A lone arginine stands on a β-strand at the binding site of the target, a muconolactone isomerase domain-containing protein from a Rhodospirillaceae bacterium. Around it lie short loops and a helical surface bearing leucines and a tryptophan. The binder was a minibinder of 88 residues. All structures here were computer models, and all effects on binding were predicted by scoring them rather than measured.

Target sequence: MIYMIEAKIDYNLIDQEALPAILEAEWKISDELHASGRMLGIWRKANAKGVVAIWNMPDHDAVSDQIRAMPLYPYFSEVAVTPLVAHPRFPQYCEPPQDAD

Starting binder: GKKMKTLTVKLPTKTKKLRKKLLRDYKKALKVIKKAFPELGKQLESRSKIEHKGEKTIIELIVPEEFKDEAGEVRAMVTEIYLRLKEQ

Folding the sequences together gives this model.
């Protein structure tokens, strides 16, 4: 099931000295999510007000558990999760790529 | 005056090559922000300072208080660019 994840992070709560290690842990998890087909893409918003990710997860509990497991979770100020269905005119543009494992 | 917020990013850049790539990629990202959101881009660039001190690159973001959260995100972005380039 495809989910749009929107998150805003209050980075000002994170010391400059601590930030590299937290980000490194965060993107290692993001790499694993991508490698397993559970994350299809992630972008920073150009207004510098958060990120948008497209996740492929089995259910809402899996999404919730993964959000709570992210190293940046203690610093999230806003989170929105929107389940998506394929656009009915273009379902072939909405299919996840074949398993890249 | 106007309330200003200063955020400082200090990154070890031991080689000239790493420093040049960092600034190239950082400026490229700011260009996208400025094209899409000109006022935000102006505020991020107009008072910001980039210094090279020994083996460090220092980026100082000086923005009006209402843009402090965006500056915090840019601080994270430049840190992520650095971590990616260091890994190469």
């Amino acid at each position: 099931m495809i989910y749009m994840i929107e998150a805003k992070i209050d980075y000002n709560l994170i010391d400059q000295e601590a930030l590299p290690a937290i980000l490194e842990a965060e993107w290692k998890i993001s790499d694993e999510l991508h490698a397993s087909g559970r994350m299809l893409g992630i972008w920073r918003k150009a207004n510098a007000k958060g990120v948008v990710a497209i996740w492929n997860m089995p259910d809402h509990d899996a999404v919730s558990d993964q959000i709570r497991a992210m190293p940046l979770y203690p610093y999230f100020s806003e989170v929105a999760v929107t389940p998506l269905v394929a656009h009915p005119r273009f379902p072939q543009y909405c299919e996840p790529p074949q398993d890249a494992d | 005056g106007k309330k200003m917020k200063t955020l400082t990013v200090k990154l070890p850049t031991k080689t000239k090559k790493l420093r040049k790539k960092l600034l190239r990629d950082y400026k490229k990202a700011l260009k996208v922000i400025k094209k899409a959101f000109p006022e935000l881009g102006k505020q991020l660039e107009s008072r910001s300072k980039i210094e090279h001190k020994g083996e460090k690159t220092i980026i100082e973001l000086i923005v009006p208080e209402e843009f402090k959260d965006e500056a915090g995100e840019v601080r994270a972005m430049v840190t992520e660019i650095y971590l990616r380039l260091k890994e190469q």

The starting binder met the target mainly through its third helix. Its E70 formed a salt bridge with target K49, its E73 and E80 both paired with target R44, and its R75 hydrogen-bonded to the backbone of target Y11 and I14. Every substitution below was made in the binder, and each variant was compared with the best design so far.

The first variant combined E73D and R75Y, both in the third helix, and was predicted to impair binding. Aspartate kept the charge at position 73 but lost the salt bridge to target R44 and the hydrogen bond to the G50 backbone, presumably for lack of reach. Tyrosine bonded to the backbone of target Q16 in place of Y11 and I14.

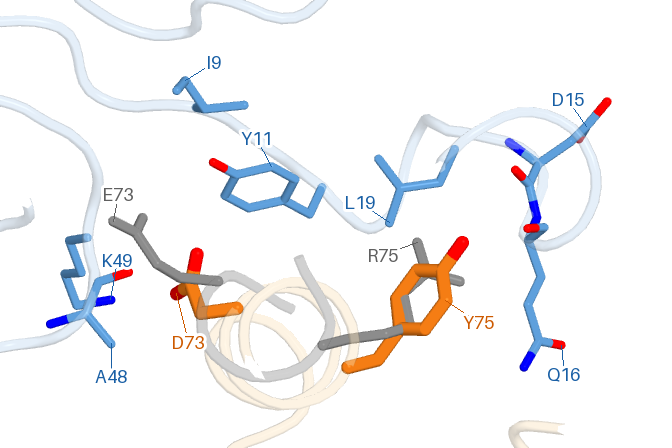
E73D and R75Y near target Y11, Q16, L19 and A48, with old side chains in gray, new ones in orange and target residues in blue. In every panel, a dashed line is a polar contact in that particular model; the text counts only contacts that most of the models share.

With H52E and L83M, computed binding went up, and both were carried forward. Position 52, on the second strand, made no lasting contact in either form. Near the end of the third helix, leucine had packed only against target P20, whereas the longer, flexible methionine also reached L23, E24 and W27. Binder E80 gained a hydrogen bond to that tryptophan, although R75 lost its backbone bonds. The wider packing was a plausible cause, but it was not tested alone.

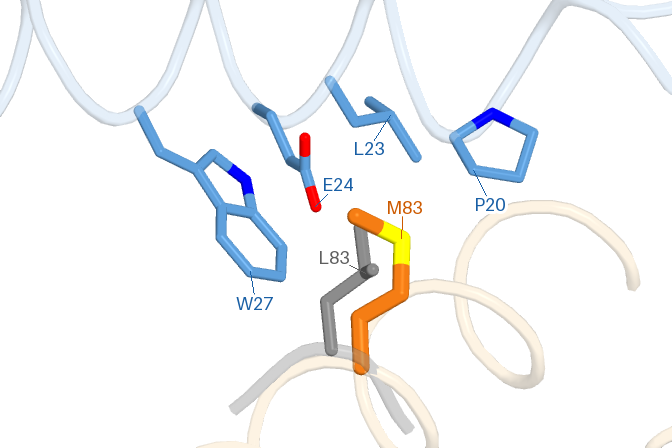
L83M beside target P20, L23, E24 and W27.

Pairing L7F with E70D sent the design far down the ranking. The phenylalanine, on the first strand, packed against target N12. The aspartate preserved the salt bridge to target K49 but no longer packed on A48 or K49, suggesting that charge alone might be insufficient at position 70.

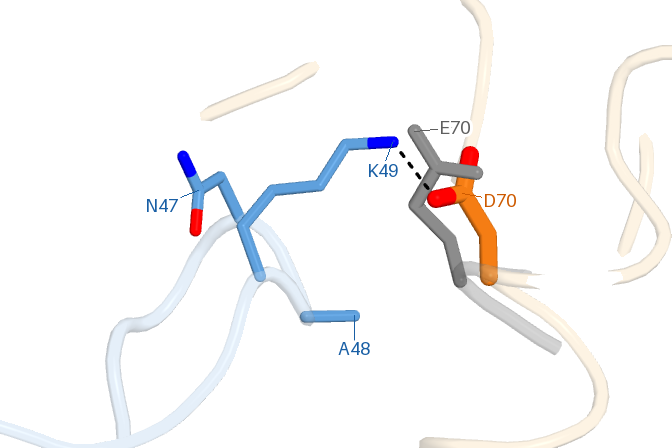
E70D with target N47, A48 and K49.

D69S together with E80R was expected to hurt. Serine removed an unfavorable approach between binder D69 and target D10. Arginine, however, replaced the salt bridge to target R44 with a meeting of positive charges and gave up the hydrogen bond to W27. These losses probably outweighed any relief at position 69.

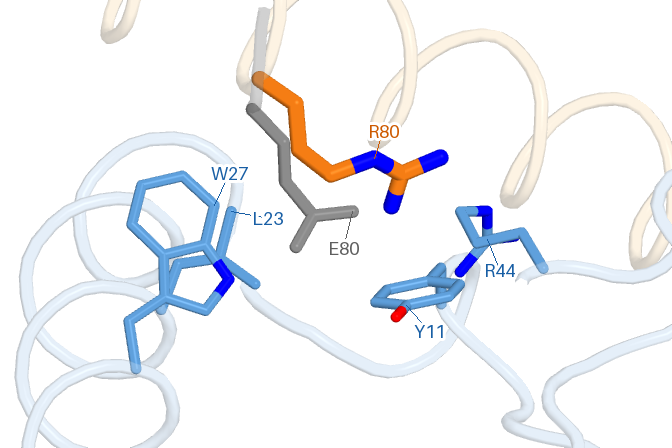
E80R among target Y11, L23, W27 and R44.

A variant carrying K68N and E73R ranked lower. Position 68 kept its hydrogen bond to target N12, which depended on the main chain. The arginine at 73 still packed on target Y11 and A48, but it lost the bond to G50 and put a like charge next to R44, the likelier source of the penalty.

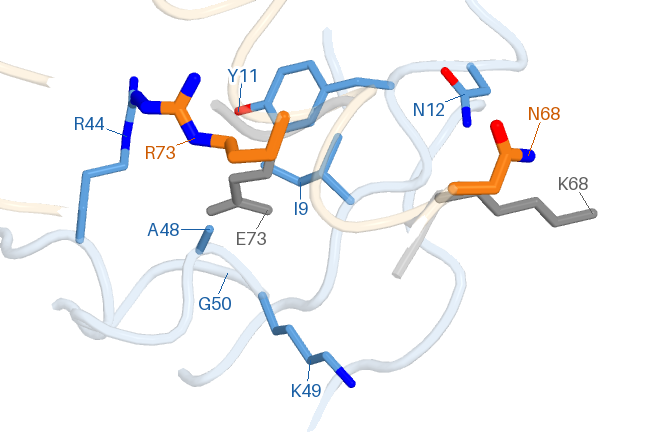
E73R and K68N near target Y11, N12, R44 and A48.

When E73R was combined with A76I, computed binding fell sharply. Where alanine had touched only target Y11, isoleucine extended to L19 and L23, but this extra hydrophobic contact did not make up for a design that again faced R44 with an arginine. Binder M77 also slipped off R44, and binder E70 stopped packing on K49, so the bulkier residue may have disturbed the seating of the helix.

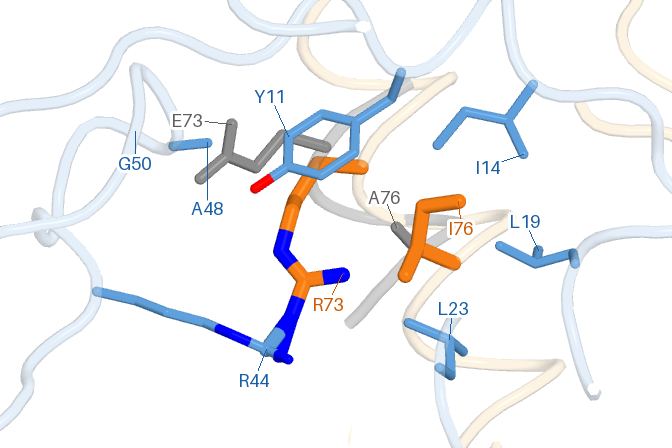
E73R and A76I with target Y11, L19, L23 and R44.

L7V and V9I, both on the first strand, were predicted to improve binding and were retained. The new residues only grazed target N12 and Q16, respectively. The clearer changes lay in the third helix, where binder R75 regained its bonds to the backbone of target Y11 and I14, and binder T79 gained one to Q16. The strand may have acted indirectly, by adjusting how the helix sat.

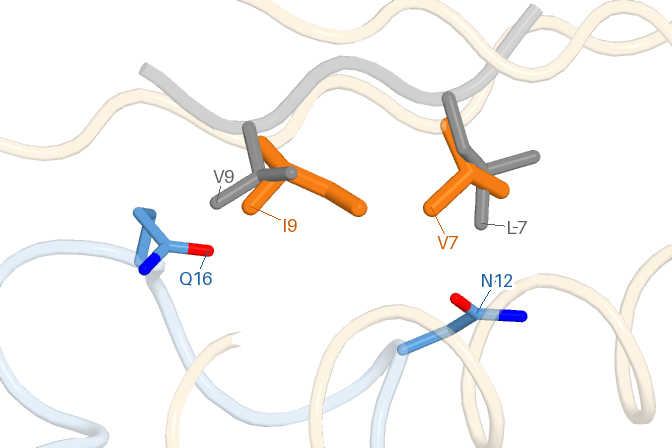
L7V and V9I beside target N12 and Q16.

The combination of R75T and M83Y ranked much lower. Threonine was apparently too short to reach the target, and the arginine's hydrogen bonds to Y11, I14 and Q16 all disappeared. The rigid tyrosine ring stayed against target P20 and W27 but missed L23 and E24, so both positions lost contact.

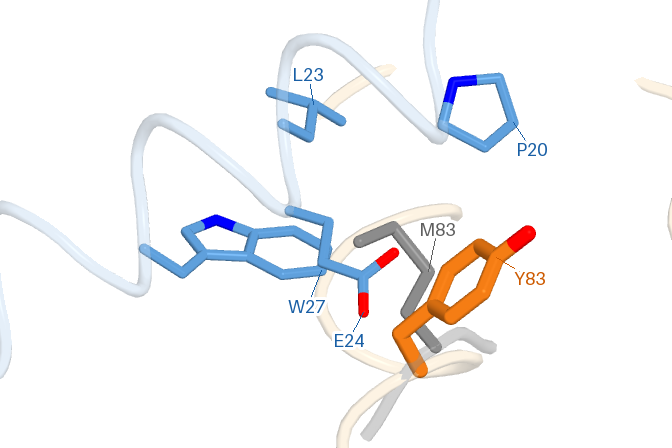
M83Y against target P20, L23, E24 and W27.

I9L with R75F was also expected to hurt considerably. Leucine packed on target Q16, but phenylalanine, whose side chain cannot donate hydrogen bonds, found no stable partner. Binder T79 lost its bond to Q16 as well. Bulk seemed a poor substitute for an arginine able to reach the target's backbone carbonyls.

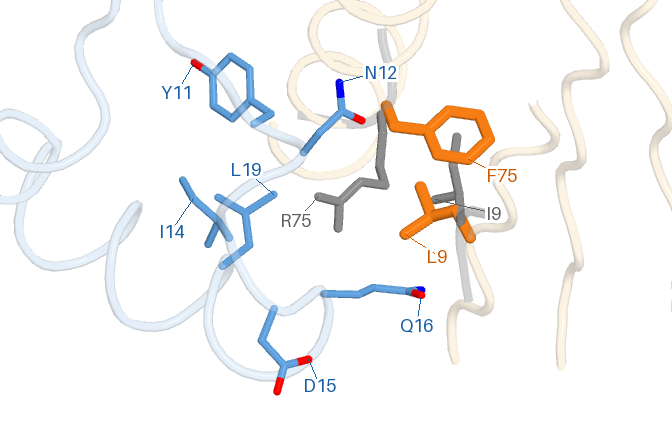
R75F and I9L near target Y11, I14, Q16 and L19.

Computed binding went down with E73P and R84K. Either basic residue at 84 merely brushed target W27. Proline packed on target Y11, A48 and K49 and accepted a main-chain hydrogen bond from R44, but the salt bridge and the bond to G50 were gone. Proline may also have strained the helix, since it lacks a backbone amide hydrogen.

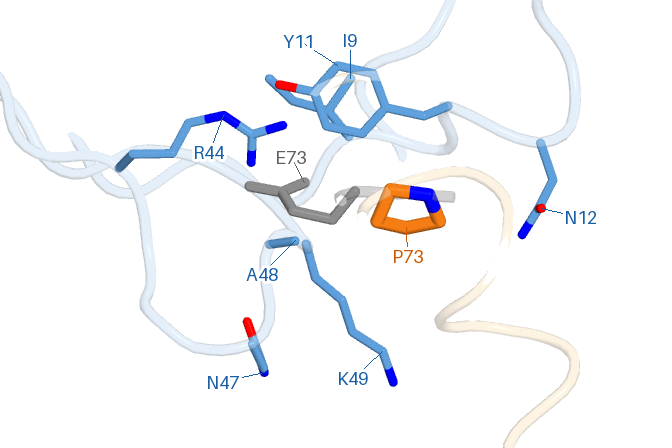
E73P with target Y11, R44, A48 and K49.

The next variant, F37A with T79I, was predicted to impair binding. Alanine, in the loop after the first helix, kept contact with target N47 but left A46 to binder A36. Isoleucine lacked the hydroxyl with which threonine had bonded to target Q16, and it lost the packing on P20 and L23. Binder R75 also let go of Q16, suggesting that the small polar threonine helped organize this region.

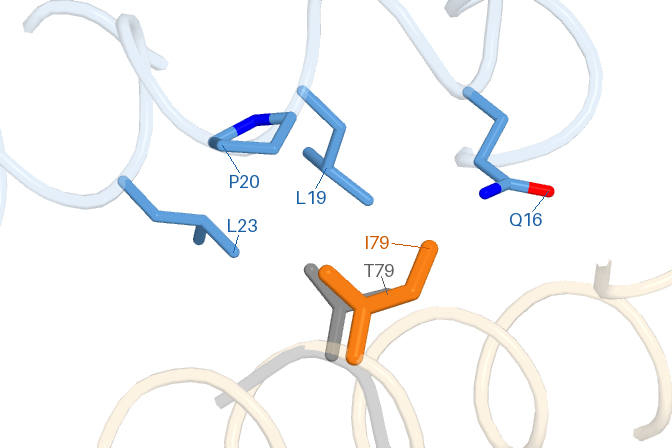
T79I beside target Q16, L19, P20 and L23.

F37L and E70M produced a large drop in computed binding. Leucine, like alanine, touched target N47 but not A46. Methionine preserved the packing on target A48 and K49 but could not form the salt bridge. Set beside the aspartate variant, this suggested that position 70 needed both the length and the charge of glutamate.

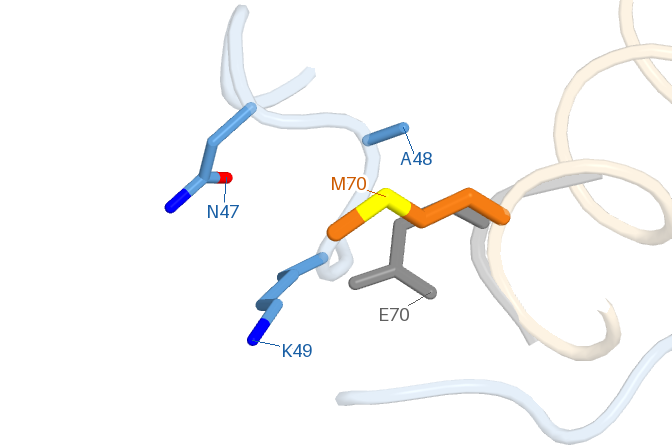
E70M near target N47, A48 and K49.

A design with I33A and E70Y ranked far lower. Shortening position 33, in the first helix, removed a marginal contact with target A46. Tyrosine at 70 packed on target A48 but lost K49 entirely. The disruption seemed to spread, as binder E73 lost its salt bridge to R44 and binder F37 and L40 lost their contacts with A46 and N47, respectively.

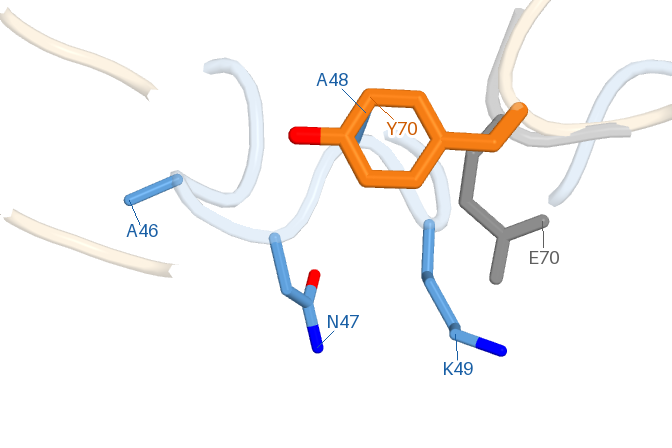
E70Y with target A46, N47, A48 and K49.

Introducing G72Y and E80W into the third helix was expected to hurt. Tyrosine packed on target Y11 and N12, which glycine had scarcely reached, and tryptophan lay against target L23, E26 and W27. Yet position 80 lost its salt bridge to R44 and its hydrogen bond to W27, and the added aromatic surface apparently did not compensate.

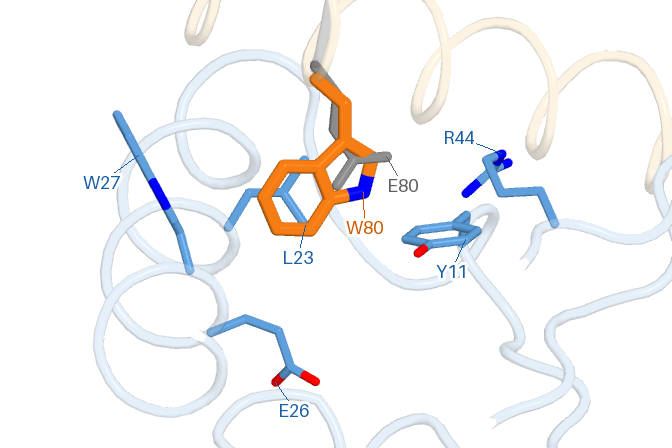
E80W among target L23, E26, W27 and R44.

L40M with M83P was predicted to impair binding severely. The replaced residues had packed on target N47, from the second helix, and on the patch between P20 and W27, from the third. The variant could not be placed reliably on the target, so its contacts offered no explanation. A proline within the main binding helix was the more obvious suspect on general grounds.

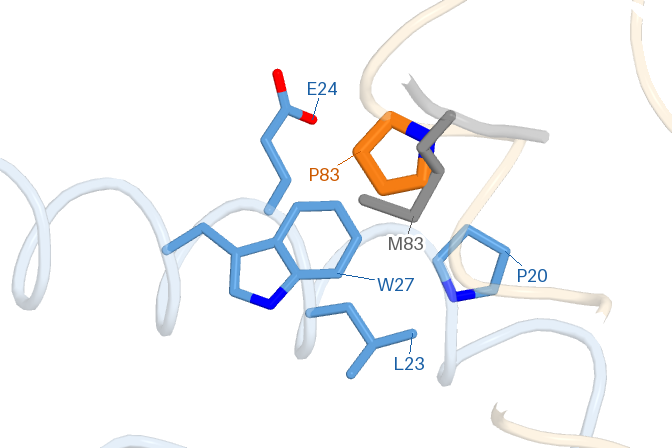
M83P shown with target P20, L23, E24 and W27.

Computed binding dropped steeply with E73N and R75Q, which exchanged charged residues for neutral amides. Asparagine hydrogen-bonded to target R44 and to the backbone of A48 and G50, but offered no salt bridge. Glutamine only packed on target L19, leaving the arginine's bonds unreplaced. Polarity without the original charge and reach appeared inadequate for this pair.

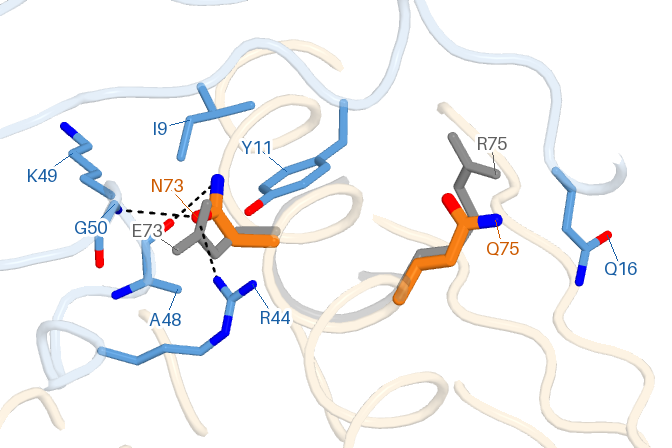
E73N and R75Q near target Y11, Q16, R44 and G50.

M77Q and M83L left the ranking essentially unchanged, and neither was kept. Glutamine packed on target R44 as methionine had. Leucine at 83 now reached target P20, E24 and W27, more than in the starting design, though it missed L23. Coverage of this patch therefore seemed to depend on the surrounding design as well as on methionine itself.

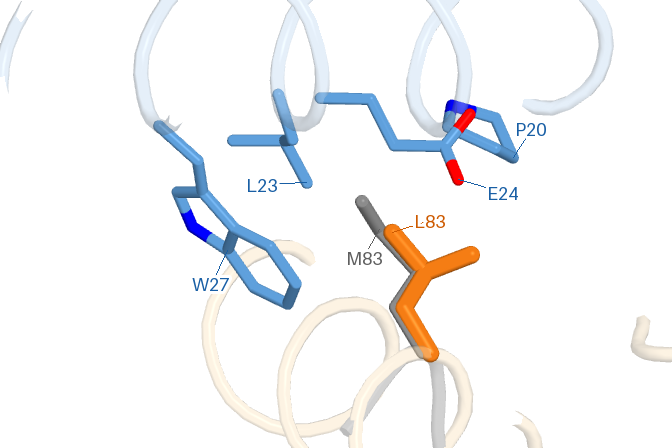
M83L against target P20, L23, E24 and W27.

The variant with K17E and F37Q ranked higher, and both substitutions were adopted. Position 17, in the first helix, had no persistent target contact before or after. Glutamine packed on target N47, binder A36 took over the contact with A46, and binder L40 left N47. The same shifts had accompanied alanine and leucine at 37 in lower-ranked variants, so the contacts did not explain the gain.

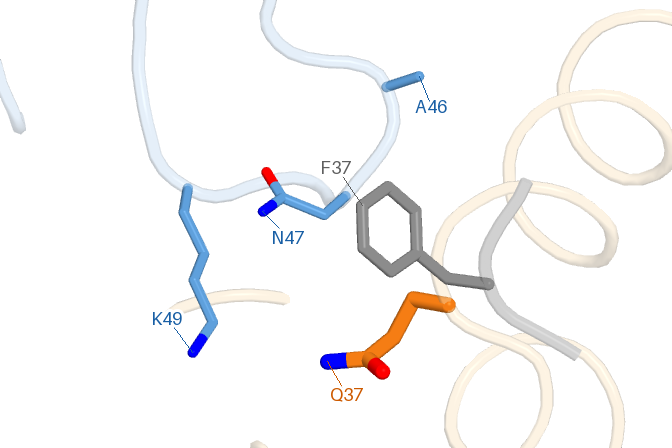
F37Q beside target A46, N47 and K49.

This last variant was the best overall, carrying L7V, V9I, K17E, F37Q, H52E and L83M. It ranked far above the start, and its interface was modelled with confidence.

Final binder: GKKMKTVTIKLPTKTKELRKKLLRDYKKALKVIKKAQPELGKQLESRSKIEEKGEKTIIELIVPEEFKDEAGEVRAMVTEIYMRLKEQ

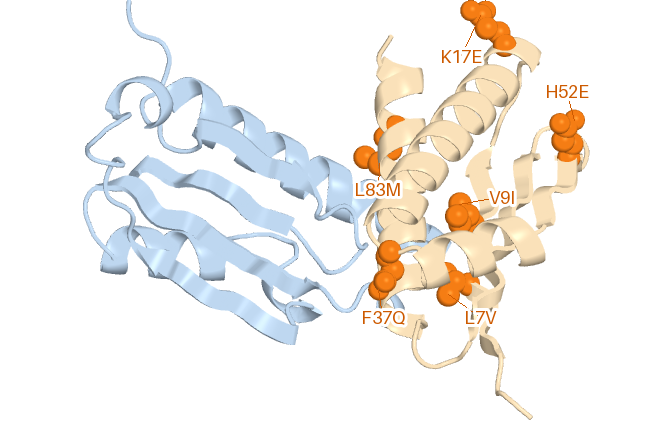
The final complex, with the target in pale blue, the binder in pale orange and side chains that differ from the start as orange spheres.

Taken together, the predictions favored a binder whose third helix matched the target's charges with side chains of the right length, although paired substitutions left individual contributions uncertain. They favored glutamate at binder position 70 for target K49, and glutamates at 73 and 80 for target R44, the latter also bonding to W27. Arginine at 75 suited the backbone of target Y11 and I14, and shared Q16 with threonine at 79. Methionine at 83, or apparently leucine, covered the patch around target P20 and W27, while the preferred designs kept positions 72 and 76 small beside Y11. The changes to avoid were positive charge facing R44, shortened or neutral replacements for the glutamates, loss of the arginine at 75, aromatic bulk in place of polar contacts, and proline within the binding helix.